Student: The target is a CSD domain-containing protein: MSKYRIEVKKLKGVIKKWLYDHGFGFIKTKKNKKDVFCHSRDVRNCYDLDKGDVVEFEIEETEKGPKAVNVKIVYN

The starting nanobody, numbered sequentially along its chain, is: QVQLVESGGGLVQAGGTLKLSCAASGSSFNILMMAWYRQAPGKQRELVASIISSGHTGYADSVKGRFTISKDNAENTLYLRMNSLKPEDTAVYYCKARVEVGGGTVDYWGQGTQVTVSS

Structure prediction before any mutation:
Amino acid sequence: MSKYRIEVKKLKGVIKKWLYDHGFGFIKTKKNKKDVFCHSRDVRNCYDLDKGDVVEFEIEETEKGPKAVNVKIVYN
Amino acid sequence: QVQLVESGGGLVQAGGTLKLSCAASGSSFNILMMAWYRQAPGKQRELVASIISSGHTGYADSVKGRFTISKDNAENTLYLRMNSLKPEDTAVYYCKARVEVGGGTVDYWGQGTQVTVSS
Repeated sequence: MSKYRIEVKKLKGVIKKWLYDHGFGFIKTKKNKKDVFCHSRDVRNCYDLDKGDVVEFEIEETEKGPKAVNVKIVYN
Repeated sequence: QVQLVESGGGLVQAGGTLKLSCAASGSSFNILMMAWYRQAPGKQRELVASIISSGHTGYADSVKGRFTISKDNAENTLYLRMNSLKPEDTAVYYCKARVEVGGGTVDYWGQGTQVTVSS
């Protein structure tokens, strides 16, 4: 058997709101009707995020709804 | 207005330790996040470590496990403890603060402090 692979769909969105005191925010994307929750612990490596930043991320479905994981800032 | 002053840089042998400080001062302000950036000769400035007002931290892969960012909220001072230093860590290290101003944000930068790691 070849090494197991999961093909995870990468999405782009814009930070709609970032709550520095709480360590989370919301990403607006054209793919989802609702904003996607993003906790700071799911931002990959190091982050310098603010409202309006473009991010690339993957969606993980949870009991509370979808959340963004492996979040990275897109500087272009 | 916020002023950021870095200190603690210098020359150190590979494997050594340094602790950088960044003192934030000025009129009434609310700091949302602080970060350390670095710029080596001929390279672009890169994000090294960050901390947001909630206390959550992040690190670049190249420094994870060796560097520790922390903040003294009473003193409004940001620290970067750098252990197991390598020649590749040689750079000017810059402090950044994002401050809440009215309905938006403003970024402030320090002047930088030189870190040189000899082999």

Tutor: All structures and effects on binding here come from computed predictions, not from experiments.

Student: The first mutant is M33→F/I52→V/Y59→D/T105→I. On the target, M33 touches Y20 and D48, I52 touches Y20 and Y47, Y59 pairs backbones with C46, and T105 hydrogen-bonds to D50. What happens?

Tutor: It is predicted to destabilize the complex greatly, and no reliable pose emerges. With all three CDRs altered, no single substitution can be blamed.

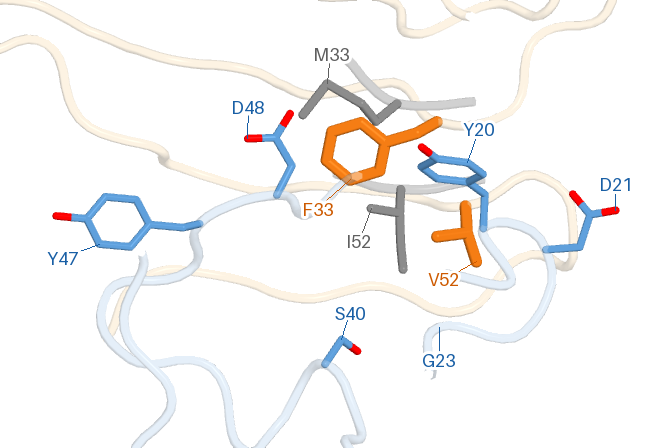
I52→V and M33→F near target Y20, Y47 and D48, with old side chains gray, new ones orange and target residues blue. These views use one predicted model apiece and draw its polar contacts as dashes; the text follows the consensus of the predictions, so the two can differ.

Student: What about M33→F/S50→F/I52→F/S53→V? In CDR2, S50 hydrogen-bonds to the backbone of target Y47, and S53 to D21 and the backbone of Y20 and D21.

Tutor: This too is predicted to destabilize the complex severely, leaving the binder's placement uncertain. Three phenylalanines may crowd the site, and neither serine's hydroxyl survives.

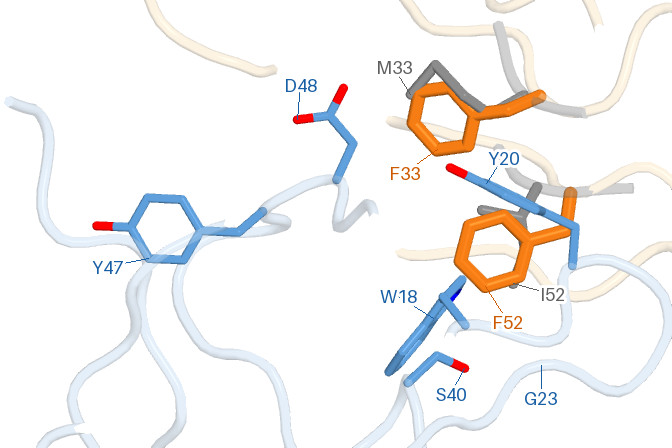
I52→F and M33→F beside target W18, Y20, Y47 and D48.

Student: Next is I52→L/H56→Y, both in CDR2. I52 lies against target Y20 and Y47, and H56 against S40.

Tutor: The pair is predicted to stabilize the complex and becomes the running best. L52 keeps both tyrosine contacts, Y56 rests on target G23 and H39, and binder R98 gains packing against Y20. Either new side chain may fit the surface better.

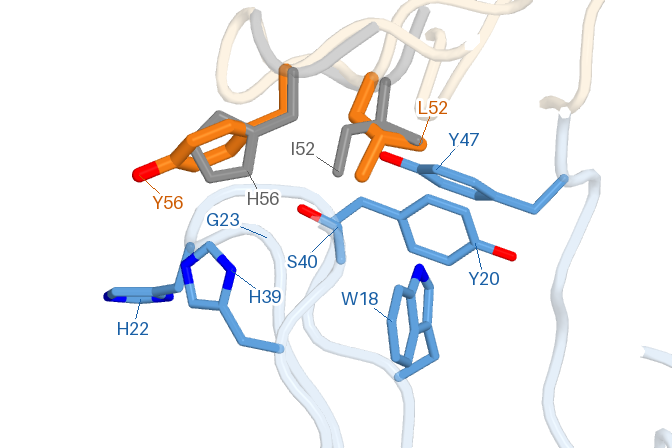
H56→Y and I52→L among target Y20, G23, H39, S40 and Y47.

Student: And L52→I/S53→T/S54→N/R98→S? L52 touches those tyrosines, S53 and S54 contact target Y20 and D21, and S54 also meets H22. In CDR3, R98 forms salt bridges with target D48 and D50 and hydrogen-bonds to Y20 and the L49 backbone.

Tutor: It is predicted to destabilize the complex sharply, with no trustworthy pose. Losing arginine's network is a plausible cause, but the CDR2 substitutions could matter as well.

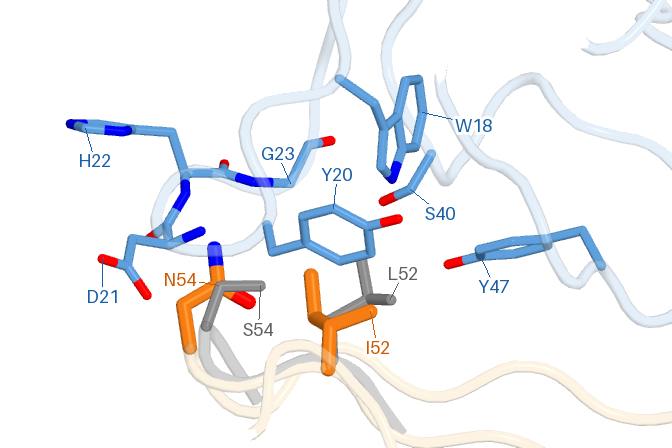
L52→I and S54→N overlaid on the earlier pose, near target Y20, D21, H22 and Y47.

Student: How about M33→L/S54→G/T57→I/T105→N? M33 meets target Y20 and D48, S54 pairs backbones with Y20 and touches D21 and H22, T57 grazes Y47, and T105 bonds to D50.

Tutor: Together they are predicted to stabilize the complex, so all four join the running best. L33 and N105 keep their partners, G54 keeps the backbone pairing, and the I57 backbone bonds to target Y47. Binder Y56 now contacts H22 and D61 reaches N45, though S53 loses its bond to Y20. Glycine may let CDR2 settle, but its share is not isolated.

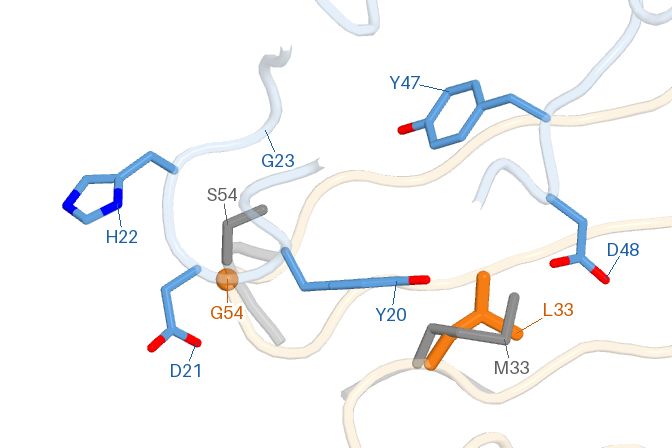
S54→G and M33→L near target Y20, D21, H22 and D48.

Student: What does R98→H do alone? The arginine engages target Y20, D48, L49 and D50.

Tutor: It is predicted to destabilize the complex. Histidine still contacts Y20 and D50, but both salt bridges and the L49 bond disappear, probably because it is shorter and mostly uncharged.

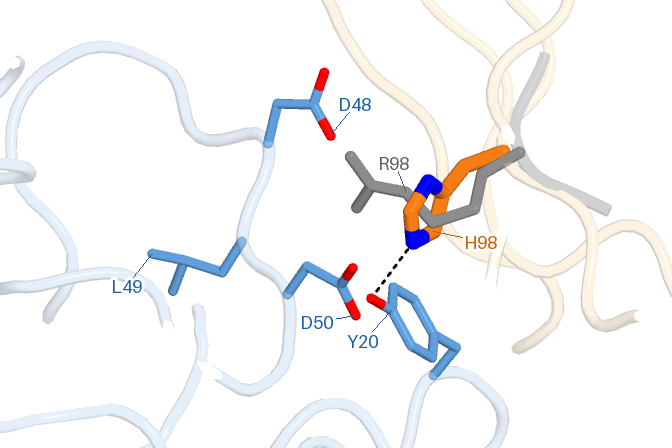
R98→H facing target Y20, D48, L49 and D50.

Student: Then L32→V/L33→N/L52→I/K96→G? All three leucines touch target Y20, L33 also D48, and L52 also Y47. K96 in CDR3 forms a salt bridge with D48.

Tutor: This mutant is predicted to destabilize the complex heavily, and its pose is unresolved. It alters the nonpolar cover of Y20 and removes a positive charge, and either could contribute.

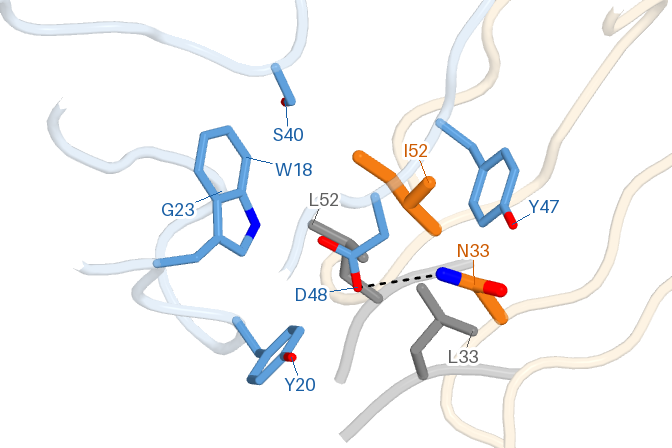
L52→I and L33→N around target Y20, Y47 and D48.

Student: What of S50→D in the binder? The serine hydrogen-bonds to the backbone of target Y47.

Tutor: It is predicted to stabilize the complex and enters the running best. Aspartate touches target C46 and Y47 and bonds to the backbone of both Y47 and D48. Binder Y59 and D61 add bonds to N45, Y56 trades H39 for Y47, and framework L47 loses some packing. The carboxylate likely accepts bonds from backbone NH groups, which could explain how an acid fits beside target D48.

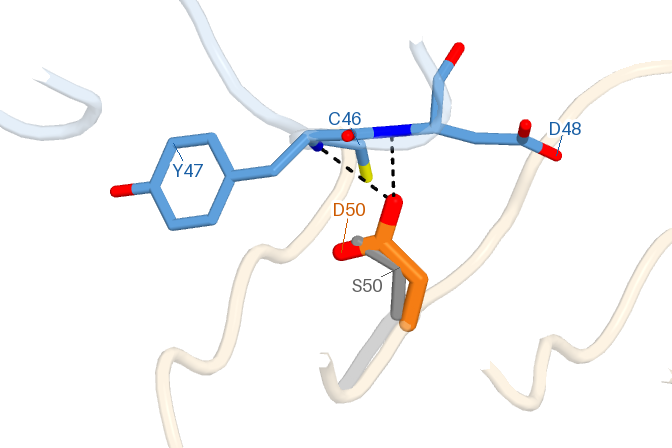
Binder S50→D beside target C46, Y47 and D48.

Student: And Y56→F/Y59→S? Y56 bonds to the backbone of target H22 and lies against H22, G23 and Y47. Y59 bonds through its backbone to N45.

Tutor: The pair is predicted to leave the complex about as stable, so the running best stands. F56 keeps the packing without the hydrogen bond, S59 keeps the backbone pairing, and binder K64 replaces D61 in a bond to N45. This suggests the ring at 56 matters more than its hydroxyl.

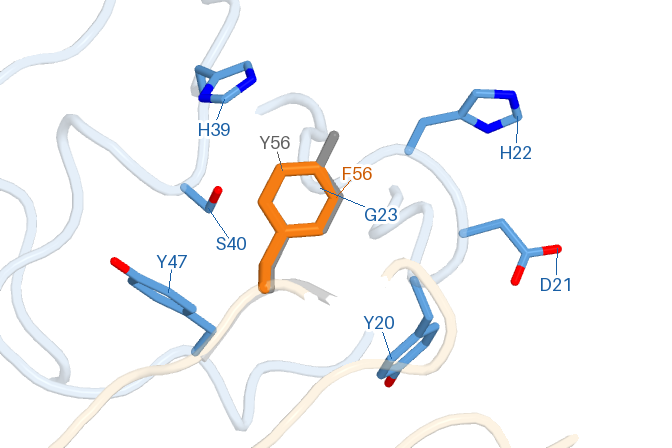
Y56→F against target H22, G23 and Y47.

Student: What about R98→D, replacing the arginine that bridges target D48 and D50?

Tutor: It is predicted to destabilize the complex drastically, with no dependable pose. A negative charge facing two aspartates would probably be repelled, which fits histidine's milder penalty.

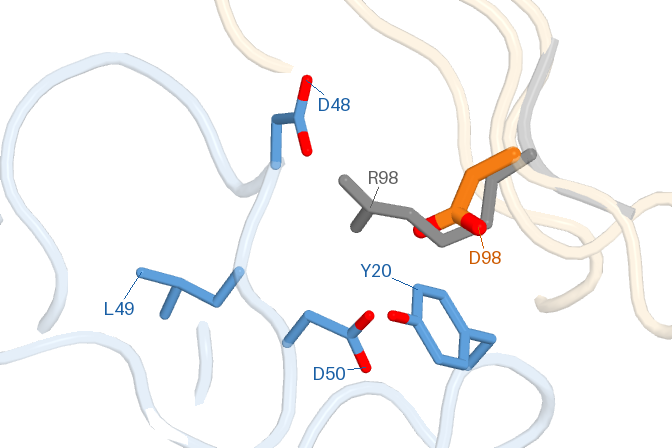
R98→D overlaid on the earlier pose, by target Y20, D48, L49 and D50.

Student: Now D50→W/Y59→N. Binder D50 holds the backbone of target Y47 and D48 and touches C46, while Y59 pairs with N45.

Tutor: These are predicted to destabilize the complex greatly. W50 lies against target S40, C46 and D48 and bonds to the C46 backbone instead, while N59 only brushes C46. Binder L52 and Y56 both lose Y47. Tryptophan's bulk may displace CDR2, though N59 could share the blame.

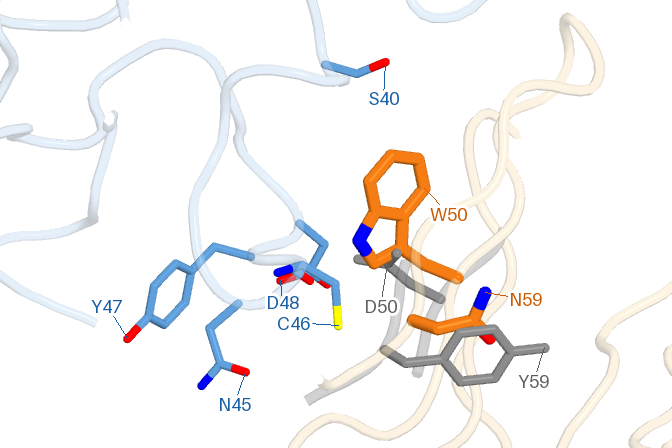
Binder D50→W and Y59→N near target S40, N45, C46, Y47 and D48.

Student: How does Y56→P fare? The tyrosine spans target H22, G23 and Y47.

Tutor: It is predicted to destabilize the complex. Proline retains only Y47, presumably lacking the reach of an aromatic ring.

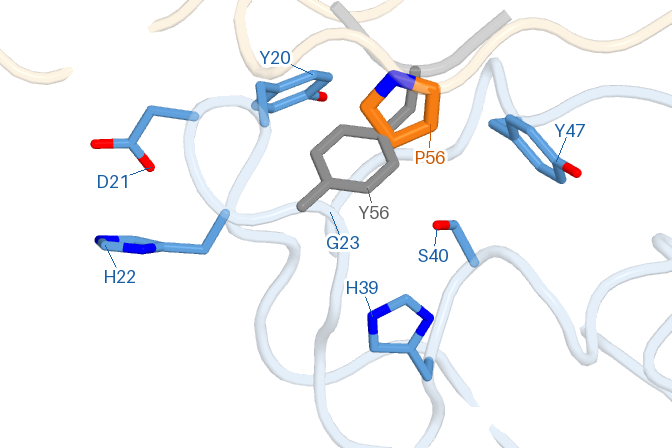
Y56→P near target H22, G23 and Y47.

Student: And L33→I in CDR1, where leucine sits against target Y20 and D48?

Tutor: That is also predicted to destabilize the complex. Isoleucine has the same partners, so the contacts do not explain it. Branching near the backbone may fit less well.

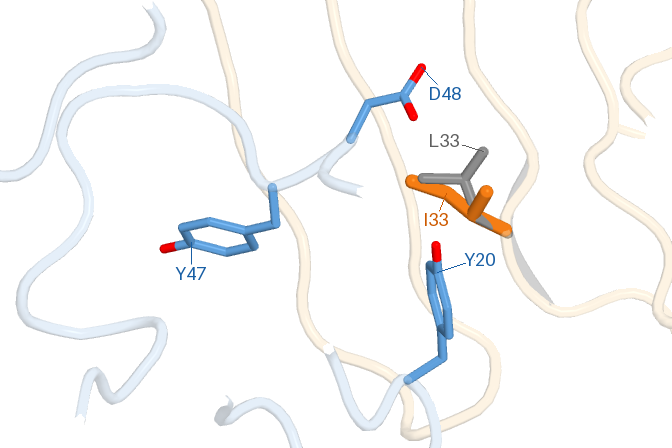
L33→I beside target Y20, Y47 and D48.

Student: What about G54→H? The glycine pairs backbones with target Y20.

Tutor: It is predicted to destabilize the complex severely. Histidine still bonds to the Y20 backbone, but the backbone pairing is gone, and binder Y56 moves from target H22 and G23 to S40 and R41. A large side chain here seems to shift the loop.

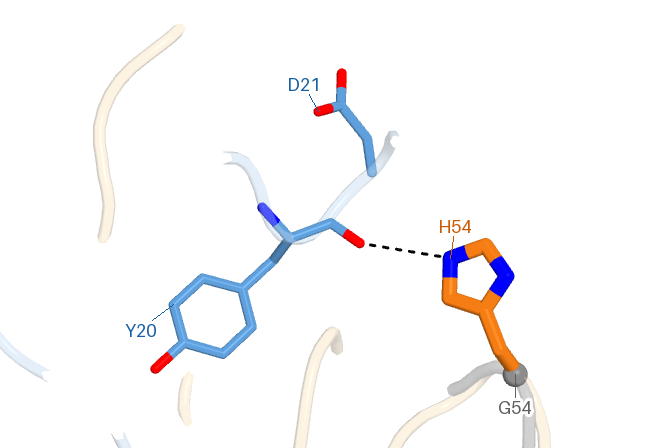
G54→H near target Y20 and D21, with the old binder overlaid on the new pose.

Student: Next, Y56→I/G58→Y? Y56 covers target H22, G23 and Y47, while G58 only skims N45, C46 and Y47.

Tutor: The pair is predicted to destabilize the complex strongly. I56 keeps only Y47. Y58 presses against N45, C46 and Y47, but binder Y59 and D61 each lose a bond to N45. The missing ring at 56 and added bulk at 58 may both hurt.

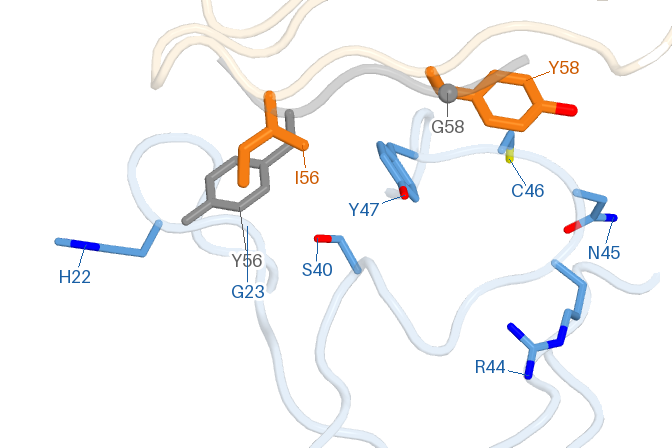
Y56→I and G58→Y near target H22, G23, N45, C46 and Y47.

Student: And L52→I alone? In the running best, leucine touches target W18, Y20 and Y47.

Tutor: It is predicted to destabilize the complex by a large margin. Isoleucine keeps the tyrosines but misses W18, and binder Y56 slips from H22 toward H39 and S40. Leucine's shape apparently suits this aromatic cluster better. This substitution may also have hurt the two earlier mutants containing it.

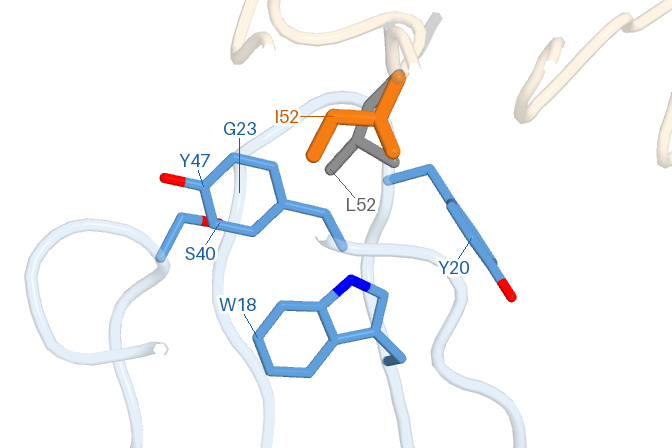
L52→I among target W18, Y20 and Y47.

Student: Which design is best overall, and what does this target want?

Tutor: The best carries M33→L/S50→D/I52→L/S54→G/H56→Y/T57→I/T105→N. Its modelled interface is confident, and it is predicted to stabilize the complex greatly compared with the start.

Its sequence is: QVQLVESGGGLVQAGGTLKLSCAASGSSFNILLMAWYRQAPGKQRELVADILSGGYIGYADSVKGRFTISKDNAENTLYLRMNSLKPEDTAVYYCKARVEVGGGNVDYWGQGTQVTVSS

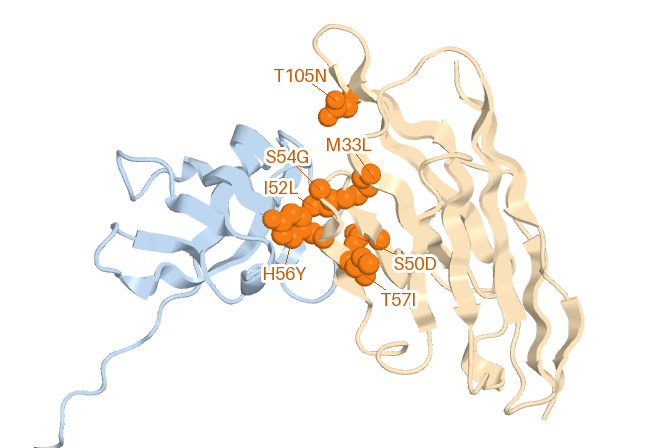
The final complex, with the target pale blue, the binder pale orange and side chains that differ from the start as orange spheres.

Tutor: The predictions favor leucine at binder 52 against target W18, Y20 and Y47, with L32 and L33 also covering Y20. They favor glycine at 54, an aromatic ring at 56 over target H22 and G23, and aspartate at 50 against the Y47 and D48 backbone. The target's acidic D48 and D50 suit arginine at binder 98, supported by K96, Y37 and N105, although those three are not tested singly. Position 59 works through its backbone and appears to tolerate serine.

The predictions argue against isoleucine at 33 or 52, histidine at 54, proline at 56, and histidine or especially aspartate at 98. Bulky residues at 50 or 58 also look unfavorable, though that evidence comes only from combined substitutions.